# Side chains at the interface of a minibinder and a DUF1236 protein

The target was a DUF1236 domain-containing protein from Aurantimonadaceae, possibly a single domain of it. Its site combined largely hydrophobic strand and helix residues with loops bearing both nonpolar and polar groups.

Target sequence: MSRFGITWAAALAASLGFVTVSAQAKVNVVQFAASNPVANASLQNPPSLGASVPSSVNLQSIDGASNFGYFYYNGQPVIVDMRTRAIVKIGA

Starting minibinder, 94 residues: SGEEEIIRIIERIYELYDRGELTKENSERIMRRIRRVLARMEPERALRMIAFLKALFEFLYEYGIEHPVSDEGFNRNMRALDEIEREVEEEARQ

Predicted structure:
């Protein structure tokens, strides 16, 4: 009669059904801001590249892009570097 | 002013970027122009502009849209700004 012990080899799952995504997805911050409008800020002067945003203007967060935020002015997004509060892009 | 000249250079960077023409040669020429402008600015103002320029290149690299900036191009520009920053800081100590 059988005297075998059962030895089960560990099954290695083939990953053919799932693609392992190793790429770090970059956030399209301009598209995020354009798709998530907020009330226009009140500014004494129109926004300009490199200008500092007054602390009275609330900057909106961008999911996955903590270095950048935005506000709206005259219906357009304005992208701001959160560390310096300097404007890096105006409009979409 | 030096700030106004840097802003005009940034507008040109955006023009080249939007056309997919921010090449190594164009980037190096632009960086040489930036260095000349920063060298003539008061050091504290130059350091603020360098911080802004680093943020701009990070924005184009990490969160830009249609024309990916190469790792090599980003690193080259950031190293150049770090070198200029050191030169400005050294000058400020004299």
């Amino acid at each position: 009669m059988s005297r075998f012990g059962i030895t089960w080899a560990a099954a290695l799952a083939a990953s053919l059904g799932f693609v392992t995504v190793s790429a770090q997805a970059k956030v399209n911050v301009v598209q995020f801001a354009a798709s998530n409008p907020v009330a226009n800020a009140s500014l004494q002067n129109p926004p300009s590249l490199g200008a500092s945003v007054p602390s009275s203007v609330n900057l909106q967060s961008i999911d996955g892009a903590s270095n950048f935020g935005y506000f709206y002015y005259n219906g357009q997004p304005v992208i701001v570097d959160m560390r310096t509060r300097a404007i890096v892009k105006i409009g979409a | 002013s030096g700030e106004e000249e840097i802003i005009r250079i940034i507008e040109r960077i955006y023009e080249l970027y939007d056309r997919g023409e921010l090449t190594k040669e164009n980037s190096e020429r632009i960086m040489r122009r930036i260095r000349r402008v920063l060298a003539r600015m008061e050091p504290e103002r130059a350091l603020r502009m360098i911080a802004f320029l680093k943020a701009l290149f990070e924005f184009l690299y990490e969160y830009g849209i249609e024309h990916p900036v190469s790792d090599e191009g980003f690193n080259r520009n950031m190293r150049a700004l770090d070198e200029i920053e050191r030169e400005v800081e050294e000058e400020a100590r004299q």

All complexes were modeled, and every binding outcome was a prediction rather than a measurement. Each step made one edit to the current lead, the best design so far, and was judged against it.

## Helix 3 and the target's hydrophobic surface

The first variant, with valine in place of binder Tyr63, was predicted to be affinity-lowering. The tyrosine had rested against target Val27, Val29, Ala65 and Phe68, of which valine reached only Val29. Binder Tyr61 and Glu62 gained packing, but binder Glu58 came near the like-charged target Asp81, so the lost ring may not have been the whole cause.

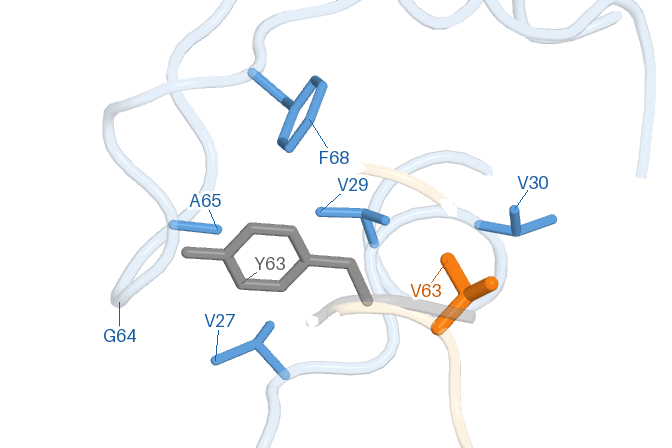
Valine in place of binder Tyr63 near target Val27, Val29 and Phe68, with the old side chain gray, the new one orange and target residues blue. Throughout, dashed lines are the polar contacts of just the one model drawn; a bond that most other predictions lack is treated as absent in the text.

Per the model, glutamine in place of binder Phe52 probably impaired recognition severely. The ring had covered target Gly50, Ala86, Ile87 and Val88, a patch offering a polar amide little side-chain partnership. The variant could not be placed reliably, leaving its contacts unknown.

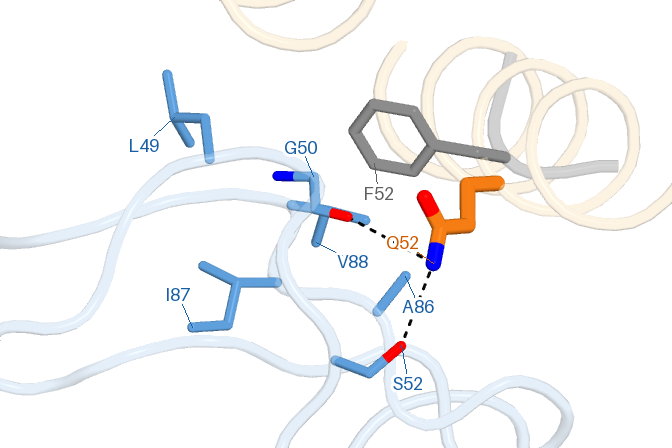
Glutamine in place of binder Phe52, with target Gly50, Ala86, Ile87 and Val88.

Arginine in place of binder Tyr63 brought no real departure from the current lead in predicted affinity. The binder shifted, setting arginine against target Val30 and near the similarly positive Lys89, while binder Ile65 left target Asn28. These contacts did not explain why arginine fared better than valine.

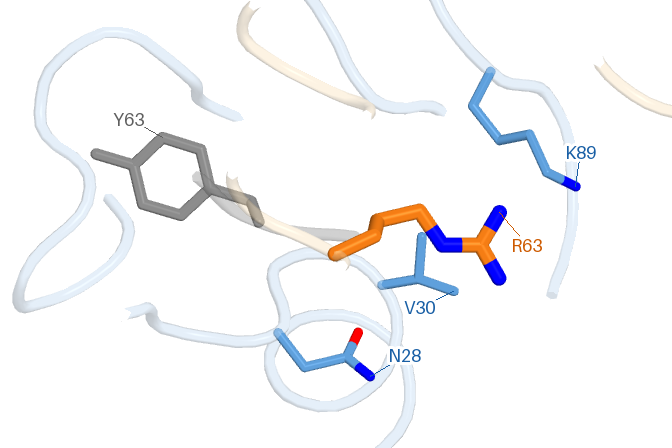
Arginine in place of binder Tyr63 near target Asn28, Val30 and Lys89, with the old binder laid onto the new pose.

## Helix 1 beside target Leu49

With tyrosine in place of binder Glu11, computed affinity was maintained. Glutamate had only grazed target Leu49, whereas the ring packed against it, and binder Tyr14 gained packing on target Val88. The added nonpolar contact brought no evident advantage.

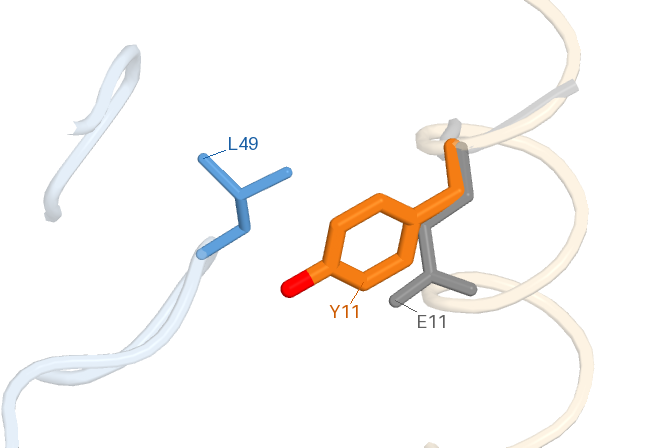
Tyrosine in place of binder Glu11, beside target Leu49.

Modeled binding remained comparable with isoleucine in place of binder Tyr14. Tyrosine had hydrogen-bonded to the backbone of target Val88 and leaned on Lys89, while isoleucine merely brushed target Leu49. Binder Phe52 and Tyr63 also lost some packing, but binder Ile10 and Phe52 settled against target Leu49, perhaps compensating.

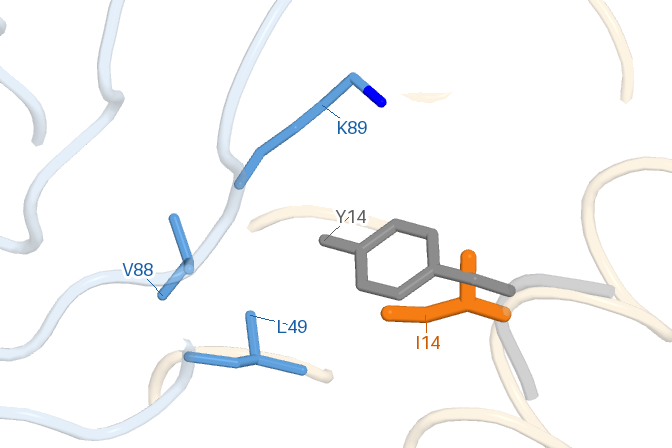
Isoleucine in place of binder Tyr14, with target Leu49, Val88 and Lys89.

## Helix 3 over the target's strands

The next step modeled isoleucine in place of binder Phe59, which appeared to impair binding. Isoleucine kept the ring's contacts with target Val29, Phe68 and Val88 but fell short of Ile79 and Lys89. In this design, the shorter, branched side chain may have filled the surface less well.

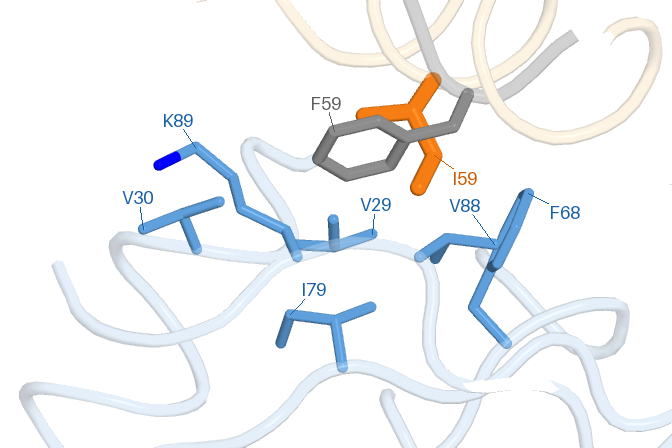
Isoleucine in place of binder Phe59, among target Val29, Phe68, Ile79, Val88 and Lys89.

The variant with threonine in place of binder Phe52 was predicted to be affinity-preserving. Threonine retained target Gly50 and Ala86 but gave up Ile87 and Val88. The binder repositioned and brought its Ile10 against target Leu49, which may have offset the loss. The starting design remained the current lead.

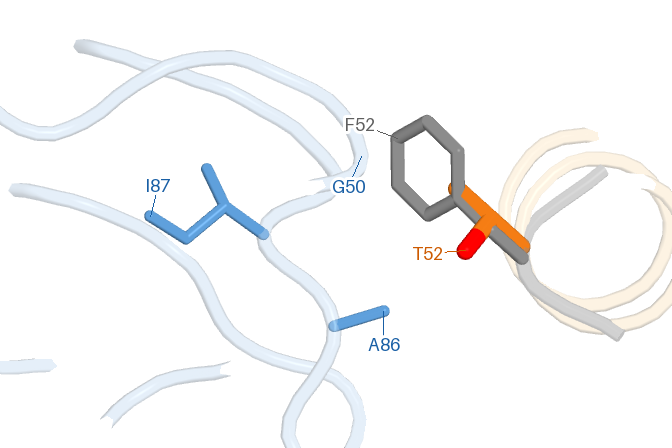
Threonine in place of binder Phe52 near target Gly50, Ala86 and Ile87, with the old binder superposed on the new pose.

## Around the target's Leu49 and Gly50 loop

According to the model, glycine in place of binder Ile10 probably enhanced recognition greatly. Neither residue did more than skim target Leu49, but binder Phe52 gained contact with that leucine while losing target Val88. Removing bulk from helix 1 may have let the loop sit more comfortably, although the contacts hardly explained so large an effect. The edit was carried forward.

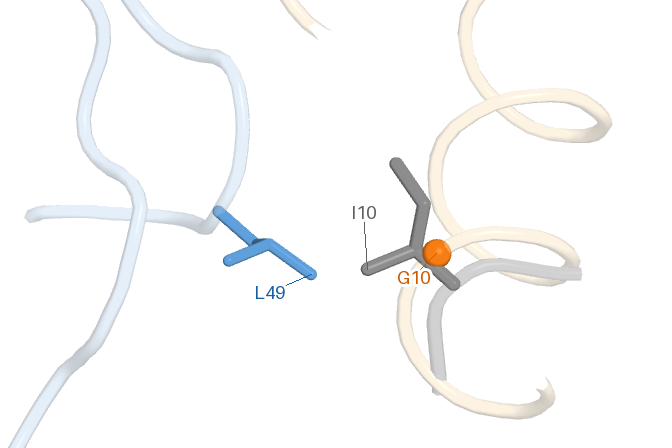
Glycine in place of binder Ile10, beside target Leu49.

Lysine in place of binder Met49 gave a predicted improvement over the current lead. The methionine, on helix 3, had made no lasting contact, whereas lysine hydrogen-bonded to the backbone of target Gly50. Its amino group can donate to a loop carbonyl as methionine's side chain cannot, a plausible source of the gain. Binder Phe52 also picked up target Ile87 and Val88, and binder Ile7 moved from target Leu49 to Ser48. The lysine was kept.

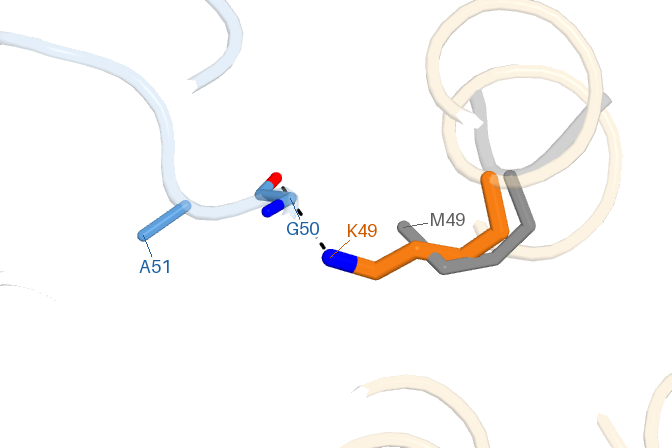
Lysine in place of binder Met49, with target Gly50 and Ala51.

With alanine in place of binder Ile7, computed affinity increased. Isoleucine had pressed on target Ser48, while alanine only lightly touched target Leu49. A small, helix-favoring residue may have eased the approach of helix 1 to this loop. Ala7 joined Gly10 and Lys49 in the current lead.

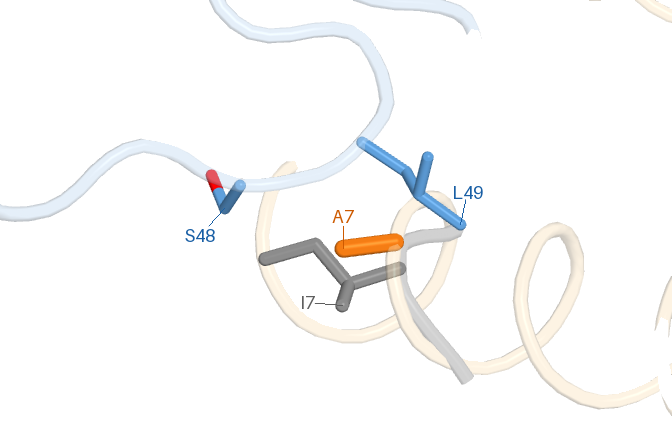
Alanine in place of binder Ile7, with target Ser48 and Leu49.

Modeled binding deteriorated sharply with leucine in place of binder Phe52. Leucine held target Gly50 and Ala86 and added Ala51, but lost Leu49, Ile87 and Val88. Binder Leu56 also left target Val88, and binder Glu58 approached target Asp81. The ring apparently bridged loop and strand better, though the earlier tolerance of threonine, in a shifted pose, argued against a simple size rule.

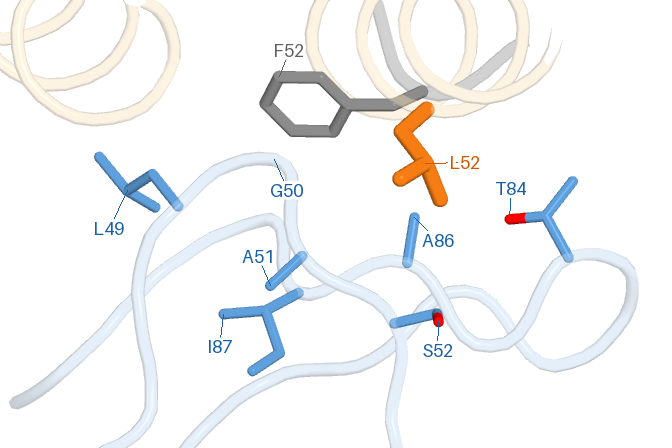
Leucine in place of binder Phe52, with target Leu49, Gly50, Ala51, Ala86 and Ile87.

## Around target Asn28 and Val29

Valine in place of binder Ile65 was modeled next and appeared to leave binding unaffected. In the loop after helix 3, either branched side chain lay against target Asn28, so isoleucine's extra carbon seemed dispensable.

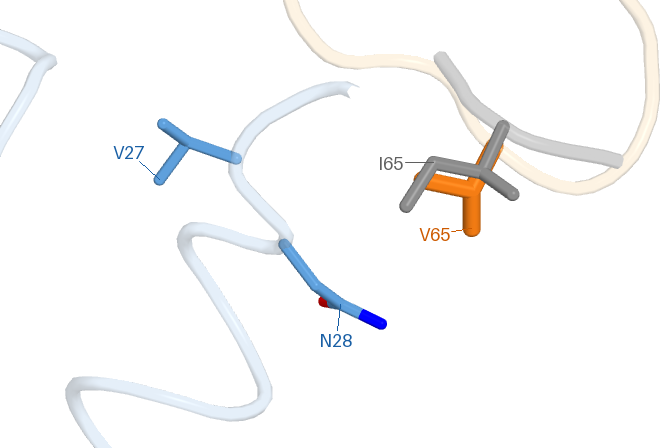
Valine in place of binder Ile65, with target Val27 and Asn28.

The variant with aspartate in place of binder Tyr63 was predicted to preserve affinity. It traded the ring's broad hydrophobic contact for packing on target Asn28 and Val29, with hydrogen bonds to Asn28 and the backbones of Val29 and Val30. Meanwhile, binder Tyr61 and Gly64 lost their backbone hydrogen bonds to target Lys26. Gains and losses may have canceled.

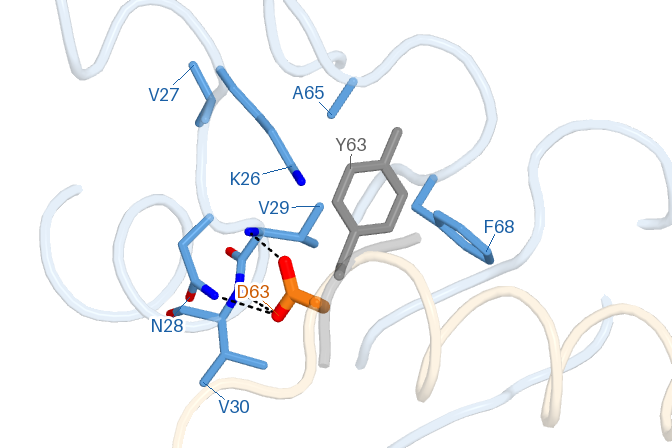
Aspartate in place of binder Tyr63, with target Lys26, Asn28, Val29 and Val30.

Per the model, isoleucine in place of binder Phe59, now made in the current lead, probably left recognition intact. It retained target Phe68 and Val88 while losing Val29, Ile79 and Lys89. Some other contacts lapsed too, but binder Ala7 and Glu11 closed onto target Leu49. Because this edit had been unfavorable in the starting design, its cost seemed to depend on the surrounding interface.

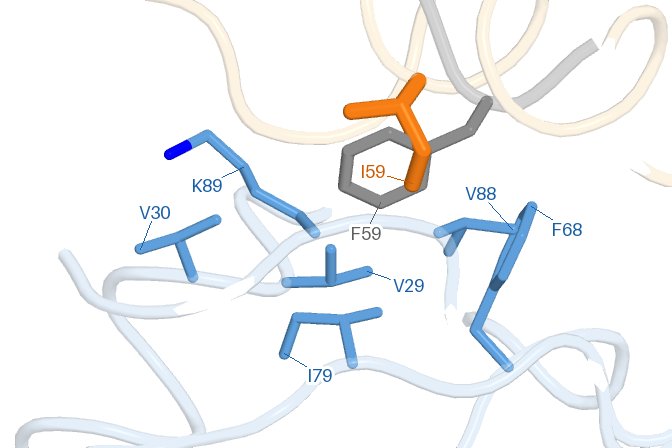
Isoleucine in place of binder Phe59, with target Val29, Phe68, Ile79, Val88 and Lys89.

## The flanks of the interface

Serine in place of binder Gly10 left predicted affinity level with the current lead. Serine rested on target Leu49, which glycine had scarcely reached. This suggested that the position called for a small residue more than for glycine itself.

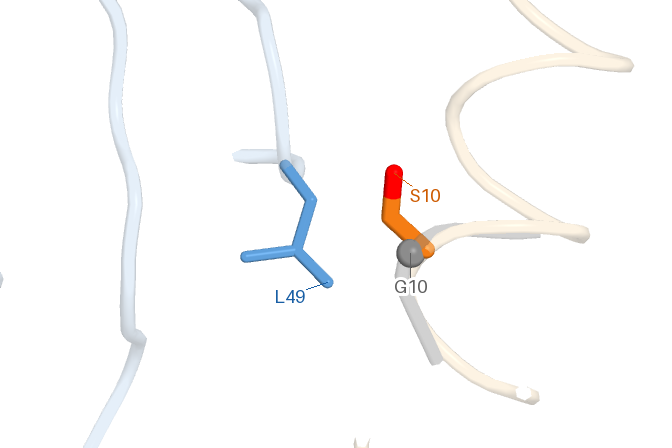
Serine in place of binder Gly10, beside target Leu49.

With alanine in place of binder Tyr63, computed affinity held steady. Only target Val29 remained in contact with it, and binder Glu58 drew near target Asp81. Valine had produced much the same pattern in the starting design, so the contacts did not account for their different outcomes.

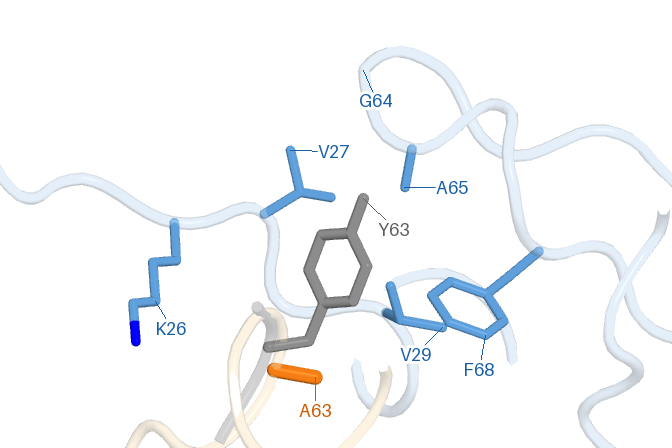
Alanine in place of binder Tyr63, with target Val27, Val29, Ala65 and Phe68.

Modeled binding stayed comparable with isoleucine in place of binder Glu11. Both side chains made only glancing contact with target Leu49. As with tyrosine earlier, exchanging the charge for a more hydrophobic group seemed to matter little.

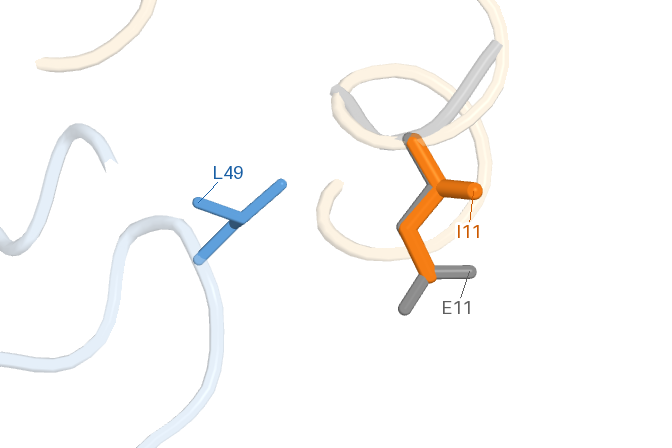
Isoleucine in place of binder Glu11, beside target Leu49.

When glycine in place of binder Ile65 was modeled, binding appeared unaffected. The packing against target Asn28 disappeared, as did the hydrogen bond between the backbone of binder Gly64 and target Lys26. This binder loop probably contributed little.

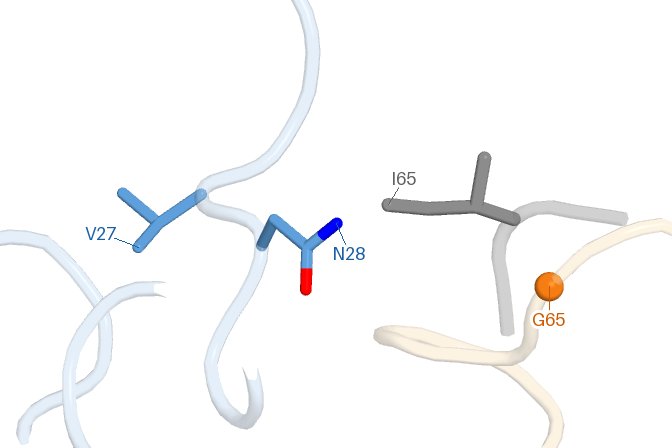
Glycine in place of binder Ile65, with target Val27 and Asn28.

## The whole interface

The best design carried alanine in place of Ile7, glycine in place of Ile10 and lysine in place of Met49. Its interface was modeled with confidence, and it was predicted to bind far better than the start.

Final sequence: SGEEEIARIGERIYELYDRGELTKENSERIMRRIRRVLARMEPERALRKIAFLKALFEFLYEYGIEHPVSDEGFNRNMRALDEIEREVEEEARQ

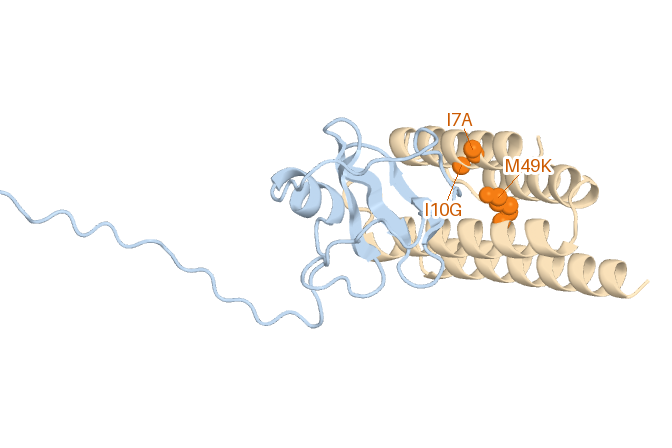
The final complex, with the target pale blue, the binder pale orange and side chains that differ from the start as orange spheres.

The predictions favored an interface carried by helix 3. Binder Phe52 spanned target Leu49, Gly50 and the Ala86 to Val88 strand, while binder Phe59 covered target Val29, Phe68, Ile79, Val88 and Lys89. They also favored lysine at binder position 49, bonding to the backbone of target Gly50, and small residues facing that target loop: alanine at binder position 7, and glycine or serine at 10. The salt bridge from binder Glu58 to target Arg83 was present but never tested by an edit.

Binder positions 11, 14 and 65 accepted the replacements tried, as did 63 except for valine. The predictions weighed most heavily against glutamine or leucine at binder position 52, and made phenylalanine the safer choice at 59, where isoleucine was tolerated in one setting but not the other.